# A nanobody against an RNA-binding protein from Flavonifractor

The surface covered by this nanobody, on an RNA-binding protein from Flavonifractor, combined acidic and hydrophobic side chains on β-strands with neighbouring loops and a short stretch of helix. The target chain shown may be a single domain of the protein.

Target sequence: MGCACAQIVRSLAGHDRGGLFCVLDTDGPYLLLCDGKRRKLENPKRKKAVHTAPAGDFQHPVLDQLRTGGNLSNRDIRRALAAFRAEELRRV

Starting nanobody: QLQLVESGGGLVQAGGSMRLSCAASRNIFFYSMGWHRQAPGKQRELVAKIIIAIPYYADSVKGRFTISRDNTKNTVYLQMNSLKVEDTAVYYCAARELLSTEYYWGQGTQVTVSS

All structures and outcomes described here were computed, and none came from a binding experiment. Residues are numbered sequentially along each chain, without an antibody numbering scheme.

In the starting model, the binder's CDR1 placed Phe29 on target Leu41 and Phe30 on target Gly70 and Leu72. In CDR2, Lys49 formed a salt bridge with target Asp27, while Ile51, Ile52 and Ile54 together covered target Leu32, Glu42 and Pro44. In CDR3, Arg96, Leu98 and Leu99 gathered around target Asp25. Each variant was made from the best design so far and compared with it.

## The target's Leu41 loop and Asp25 strand

The substitution Ile54 to Trp, in CDR2, reduced predicted binding. Isoleucine had rested on target Pro44, and the variant could not be placed reliably on the target. The much larger indole ring may have been hard to accommodate in this background, but there were no dependable contacts to show why. The starting design was kept.

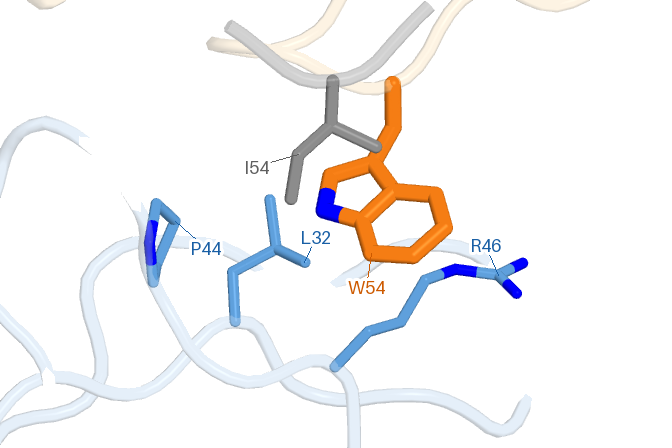
Ile54 to Trp near target Leu32, Pro44 and Arg46, with the old side chain in gray, the new one in orange and target residues in blue. In every panel, a dashed line is a polar contact in that particular model; the text counts only contacts that most of the models share.

With Phe29 to Tyr, in CDR1, predicted binding was weaker. The phenyl ring had lain against target Leu41, a natural partner for a nonpolar side chain. No trustworthy binding arrangement emerged for tyrosine, so a cost from putting its hydroxyl near that leucine was only an inference. Phe29 stayed.

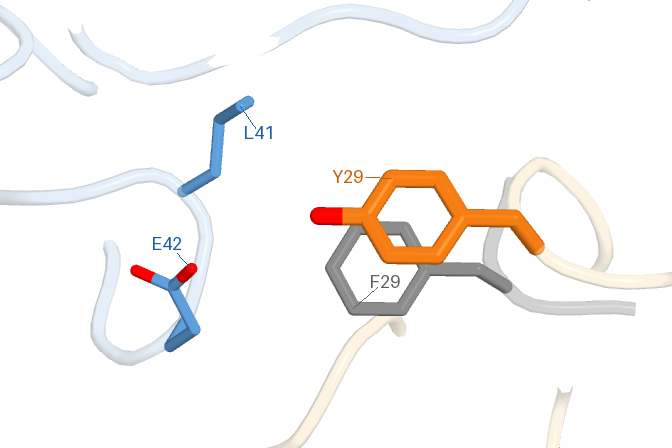
Phe29 to Tyr beside target Leu41 and Glu42.

Changing Leu99 to Ile, in CDR3, was predicted to impair binding. Leucine had touched target Leu24 and Asp25, and its backbone had hydrogen-bonded to Asp25. The variant's position on the target was uncertain. Isoleucine is the same size as leucine but branches closer to the backbone, which may have disturbed this close approach to the strand. Leu99 was retained.

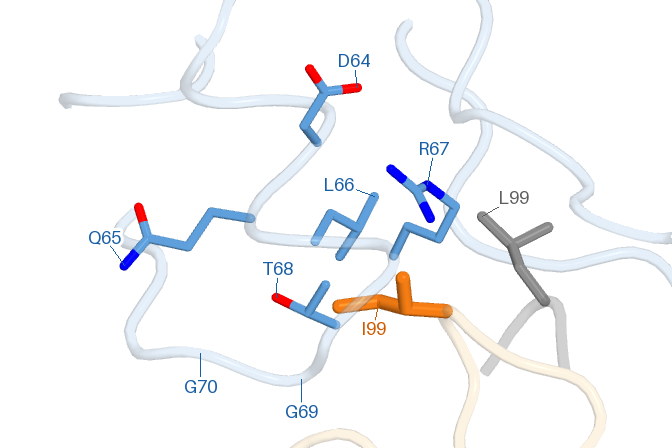
Leu99 to Ile, laid onto the earlier design's pose, with target residues Asp64 through Gly70.

## The target's loops and Arg46

A variant combining Ile54 to Trp in CDR2 with Glu97 to Arg in CDR3 was expected to be a much stronger binder. Where isoleucine had met only target Pro44, Trp54 lay against target Leu32 and Arg46 and hydrogen-bonded to the Pro44 backbone. Glu97 had lacked a steady partner, whereas Arg97 rested on target Gly69 and hydrogen-bonded to the backbone of Gly69 and Gly70. Binder Phe29, Phe30 and Leu99 also gained contacts with target Glu42, Asn71 and Leu66, respectively.

Since Trp54 alone had been unfavorable, the comparison pointed to Arg97, either by itself or in cooperation with the tryptophan. Glycine loops often expose backbone carbonyls, to which arginine can donate hydrogen bonds and a charged glutamate cannot. Both substitutions were carried forward.

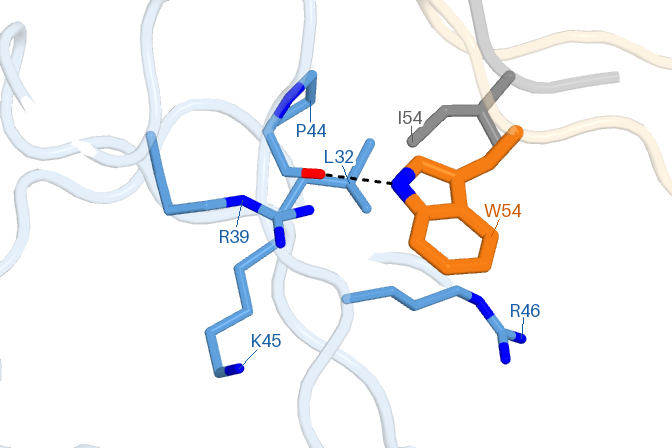
Ile54 to Trp among target Leu32, Arg39, Pro44, Lys45 and Arg46.

On this new background, Phe29 to Tyr reduced predicted binding. Phenylalanine had covered target Leu41 and Glu42, but tyrosine only grazed them. Elsewhere, binder Ile52 reached target Leu24, and binder Arg97 exchanged its hydrogen bond to the target's Gly69 backbone for one to that of Gln65. The same outcome in two backgrounds suggested that the site suited a ring without a hydroxyl, and Phe29 was kept.

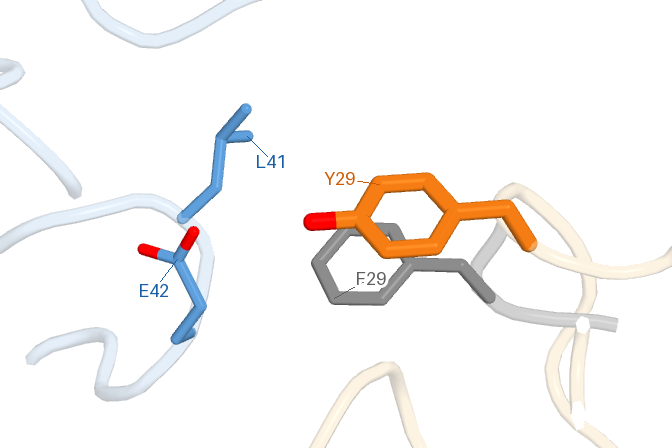
Phe29 to Tyr, shown with target Leu41 and Glu42.

The substitution Tyr56 to Asn, in CDR2, improved predicted binding. Tyrosine had leaned on target Arg46 and hydrogen-bonded to it, while asparagine hardly reached it, so the contacts did not explain the gain. A smaller residue may have eased crowding around that arginine, which binder Trp54 also touched. Asn56 became part of the best design so far.

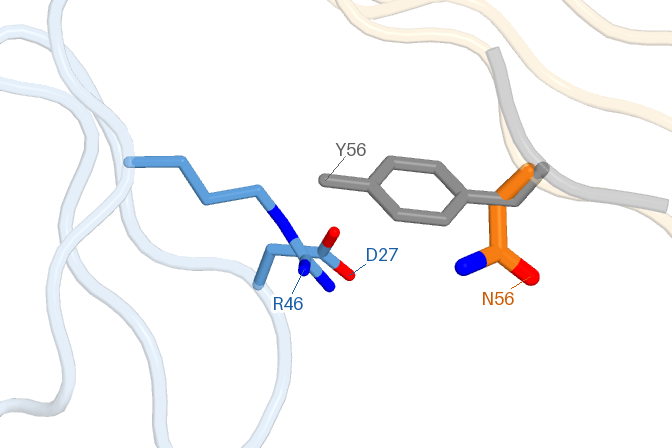
Tyr56 to Asn near target Asp27 and Arg46.

With Ile52 to Arg, also in CDR2, the nanobody was expected to be a weaker binder. Isoleucine had sat against target Glu42 and Pro44. Arginine kept the Pro44 contact and hydrogen-bonded to the backbone of target Leu41, but formed no salt bridge with Glu42. Meanwhile, binder Ile51 lost touch with target Asp25, and binder Trp54 lost its hydrogen bond to Pro44. The new bond apparently did not repay the disturbance around it, and Ile52 stayed.

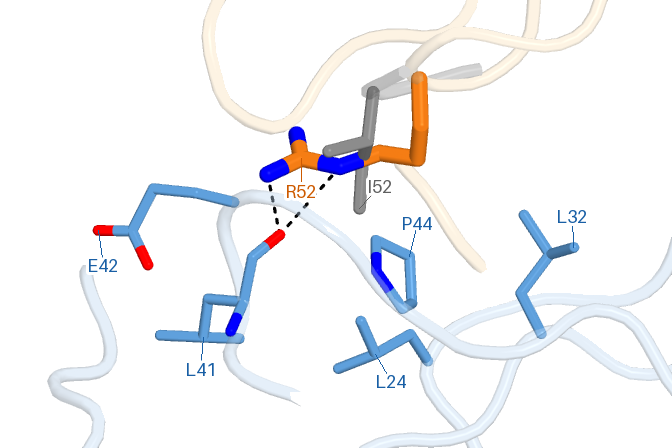
Ile52 to Arg with target Leu24, Leu32, Leu41, Glu42 and Pro44.

Together, Ile51 to Arg and Ile52 to Pro greatly reduced predicted binding. Ile51 had contacted target Asp25, Asp27 and Leu32, and Ile52 had covered target Glu42 and Pro44. The variant gave no reliable complex and was discarded. Arginine may have fitted poorly despite the nearby acids, or proline may have distorted CDR2, but the two effects could not be separated.

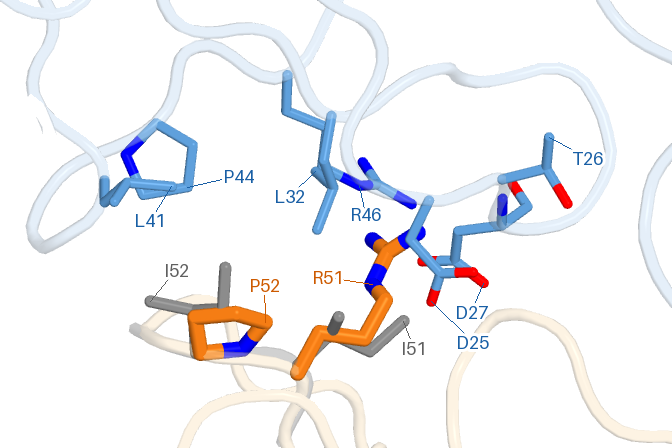
Ile51 to Arg and Ile52 to Pro, laid onto the earlier design's pose, near target Asp25, Asp27, Leu32 and Pro44.

## The target's helix, glycine loop and adjoining strand

Predicted binding was much weaker with Arg97 to Thr, in CDR3. The hydrogen bonds to the backbone of target Gly69 and Gly70 disappeared. Threonine bonded instead to the backbone of target Arg67 and touched Arg67 and Thr68. Binder Phe30 picked up target Leu41 and Gly69, and binder Tyr31 also met Gly69, yet these additions did not compensate. Arginine's long reach and several donor groups probably mattered for holding the glycine loop, and Arg97 was retained.

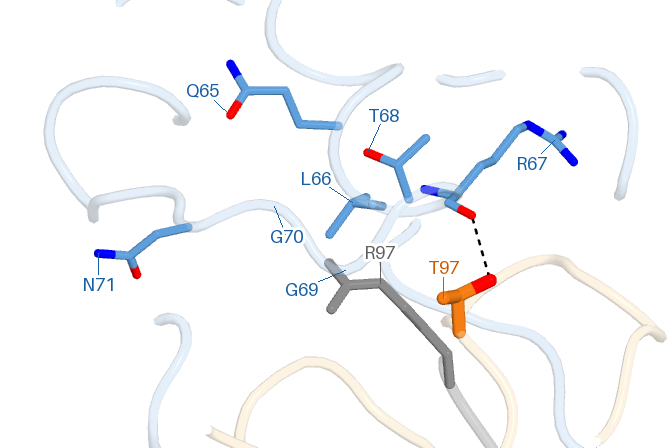
Arg97 to Thr beside target residues Gln65 through Asn71.

In CDR1, Phe30 to Leu was predicted to impair binding. The ring had nestled against target Leu66, Asn71 and Leu72, whereas leucine made only glancing contact with Leu66, Gly70 and Leu72. Hydrophobic character alone seemed insufficient, with the breadth of the ring needed to span helix and loop. Phe30 remained.

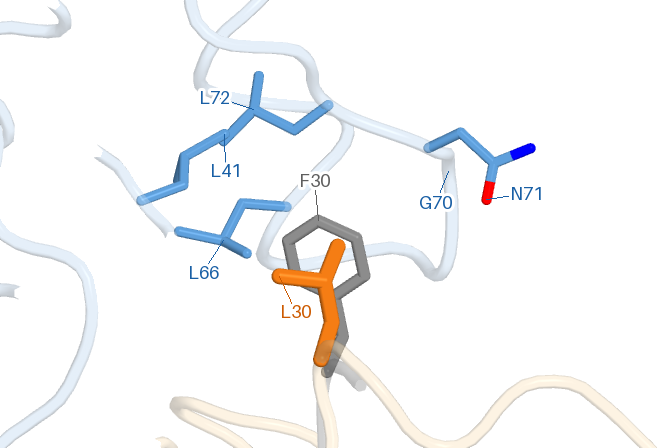
Phe30 to Leu with target Leu41, Leu66, Gly70, Asn71 and Leu72.

The variant carrying Trp54 to Glu and Leu99 to Trp was expected to be a far weaker binder. Glu54 only brushed target Pro44 and Arg46, giving up the tryptophan's packing and hydrogen bond without forming a salt bridge. Trp99 kept the leucine's contacts with target Leu24, Asp25, Leu66 and Arg67, added Val23 and hydrogen-bonded to the Leu24 backbone. However, it lost packing and a backbone hydrogen bond with target Cys3, and binder Ile51 lost target Asp25. Stripping the nonpolar cover from target Leu32 was one plausible cost, although neither substitution was tested alone. Both were dropped.

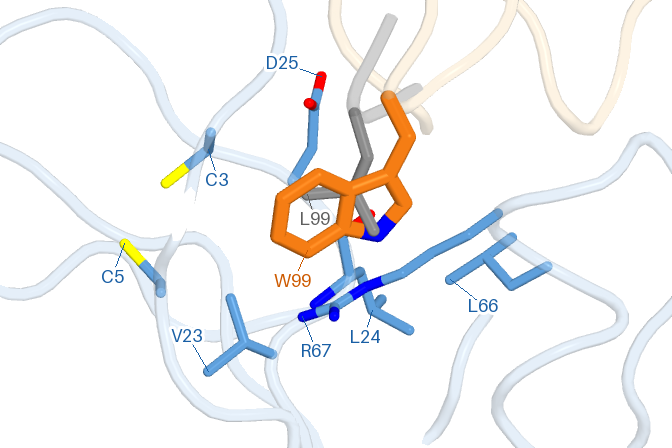
Leu99 to Trp among target Cys3, Val23, Leu24, Asp25, Leu66 and Arg67.

Pairing Arg96 to Gly with Arg97 to Glu, in CDR3, sharply reduced predicted binding. These substitutions removed the side chains that had formed the salt bridge to target Asp25 and the hydrogen bonds to the target's glycine loop, and no dependable placement was found. A more negative, more flexible CDR3 probably suited the acidic strand poorly, though each substitution's share was unknown. Both arginines were kept.

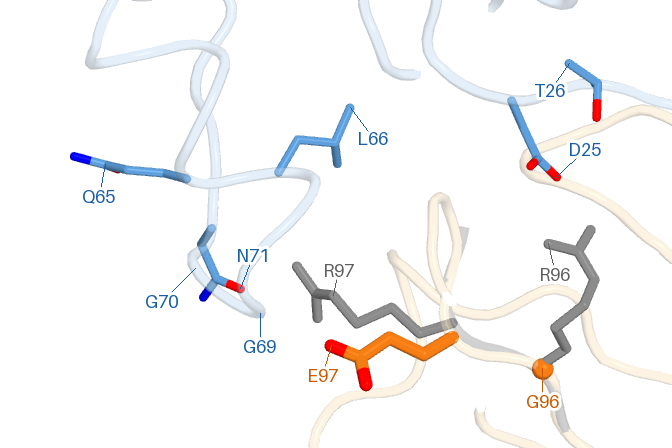
Arg96 to Gly and Arg97 to Glu, laid onto the earlier design's pose, near target Asp25, Gln65, Gly69 and Gly70.

With Phe30 to Ser, predicted binding was much weaker. Serine touched target Leu66 and Gly69 but left Asn71 and Leu72. Binder Phe29 took over those two residues and lost target Glu42, binder Ile52 lost both Glu42 and Pro44, and binder Ala53 gained Glu42. Removing the ring thus seemed to rearrange its neighbours as well. The larger penalty for serine than for leucine fitted a need for nonpolar bulk, and Phe30 stayed.

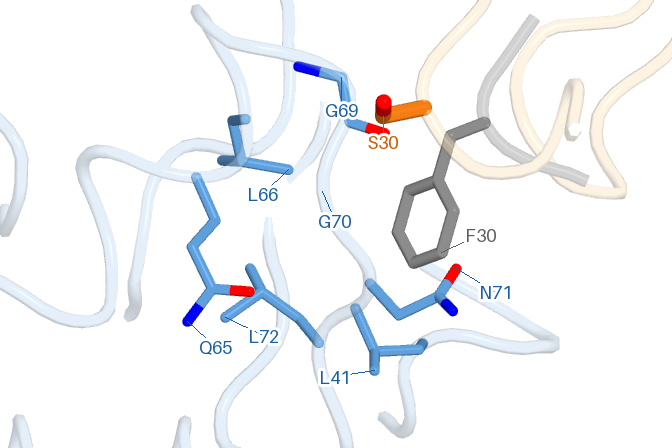
Phe30 to Ser near target Leu66, Gly69, Asn71 and Leu72.

## Around target Pro44 and Asp25

In CDR2, Ala53 to Ser was predicted to improve binding. Alanine had made faint contact with target Glu42, and serine made similarly faint contact with Glu42, Asn43 and Pro44. No new hydrogen bond accounted for the result, although a small polar group may have suited this polar edge of the loop. Ser53 was carried forward.

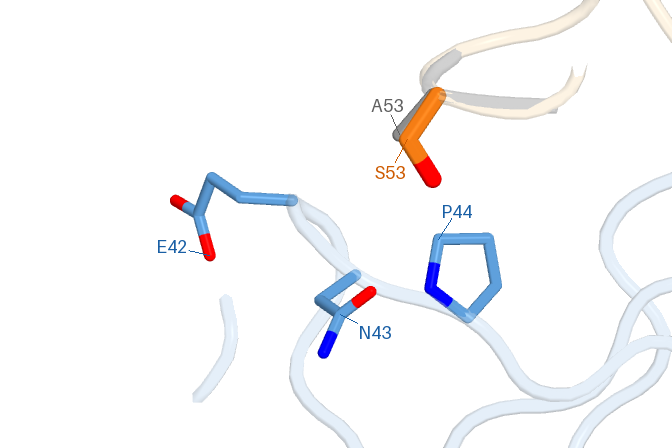
Ala53 to Ser beside target Glu42, Asn43 and Pro44.

The substitution Leu98 to Phe, in CDR3, reduced predicted binding. The ring kept leucine's contact with target Asp25 and added Leu24, while binder Arg97 gained a hydrogen bond to the backbone of target Gln65. However, binder Phe29 lost target Glu42, binder Ile51 lost Asp25, and binder Trp54 lost its bond to target Pro44. The extra bulk may have shifted the nanobody at the expense of its other loops. Leu98 was retained.

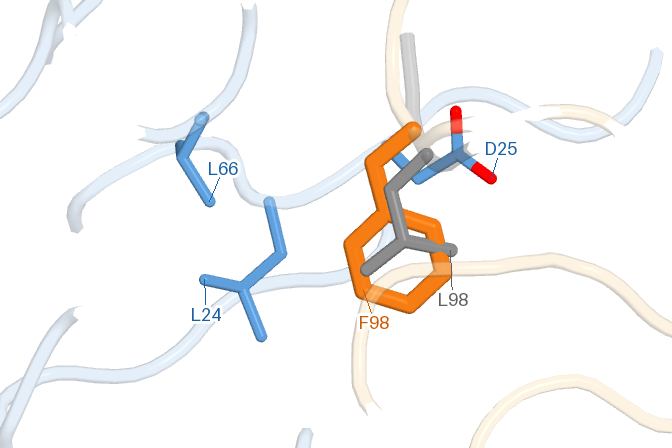
Leu98 to Phe with target Leu24, Asp25 and Leu66.

Changing Trp54 to Leu left predicted binding essentially unchanged. Leucine lay against target Leu32, Pro44 and Arg46 without the indole's hydrogen bond to the Pro44 backbone. This suggested that nonpolar coverage was sufficient here and the bond dispensable. The best design so far kept Trp54.

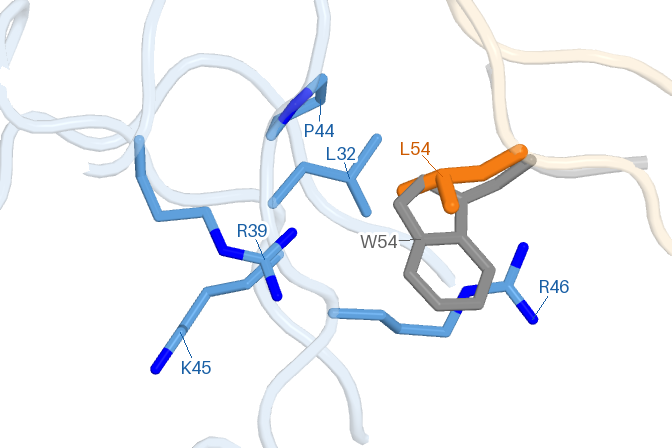
Trp54 to Leu among target Leu32, Arg39, Pro44, Lys45 and Arg46.

## The whole interface

The best design overall carried Ala53 to Ser, Ile54 to Trp, Tyr56 to Asn and Glu97 to Arg. It was expected to be a much stronger binder than the starting nanobody, and its interface was modelled with confidence.

Final nanobody: QLQLVESGGGLVQAGGSMRLSCAASRNIFFYSMGWHRQAPGKQRELVAKIIISWPNYADSVKGRFTISRDNTKNTVYLQMNSLKVEDTAVYYCAARRLLSTEYYWGQGTQVTVSS

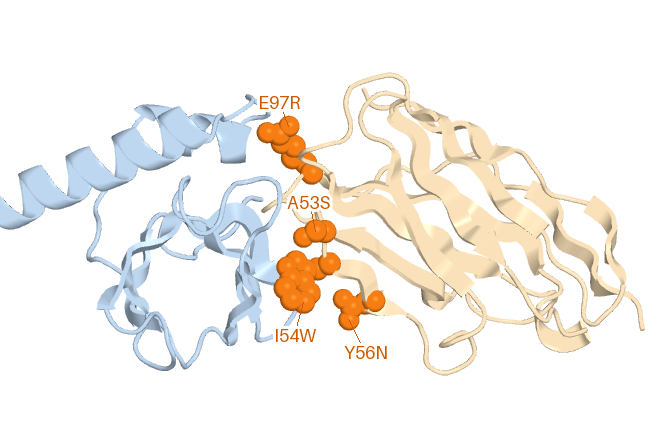
The final complex, with the target in pale blue, the binder in pale orange and the side chains that differ from the start as orange spheres.

The predictions favored a binder that combined well-placed positive side chains with closely fitted nonpolar ones. Arginine at binder position 97, bonding to the target's glycine loop, had the clearest support. Binder Lys49 and Arg96 paired with target Asp27 and Asp25, although neither was tested alone. Phenylalanine was preferred at binder positions 29 and 30, against target Leu41 and the Leu66 and Leu72 patch, and leucine at positions 98 and 99, along the target's Asp25 strand. In CDR2, the favored pattern was isoleucine at 51 and 52, tryptophan or leucine at 54 once Arg97 was present, and small polar residues at the margins, Ser53 and Asn56.

The predictions argued against shrinking binder Phe30 or Arg97, adding a hydroxyl to Phe29, enlarging Leu98 or moving the branch point of Leu99. Every variant that put a charge at binder position 51, 52 or 54 also had weaker predicted binding, though only position 52 was isolated. Extra contacts at one position generally brought no predicted benefit when established contacts elsewhere were lost.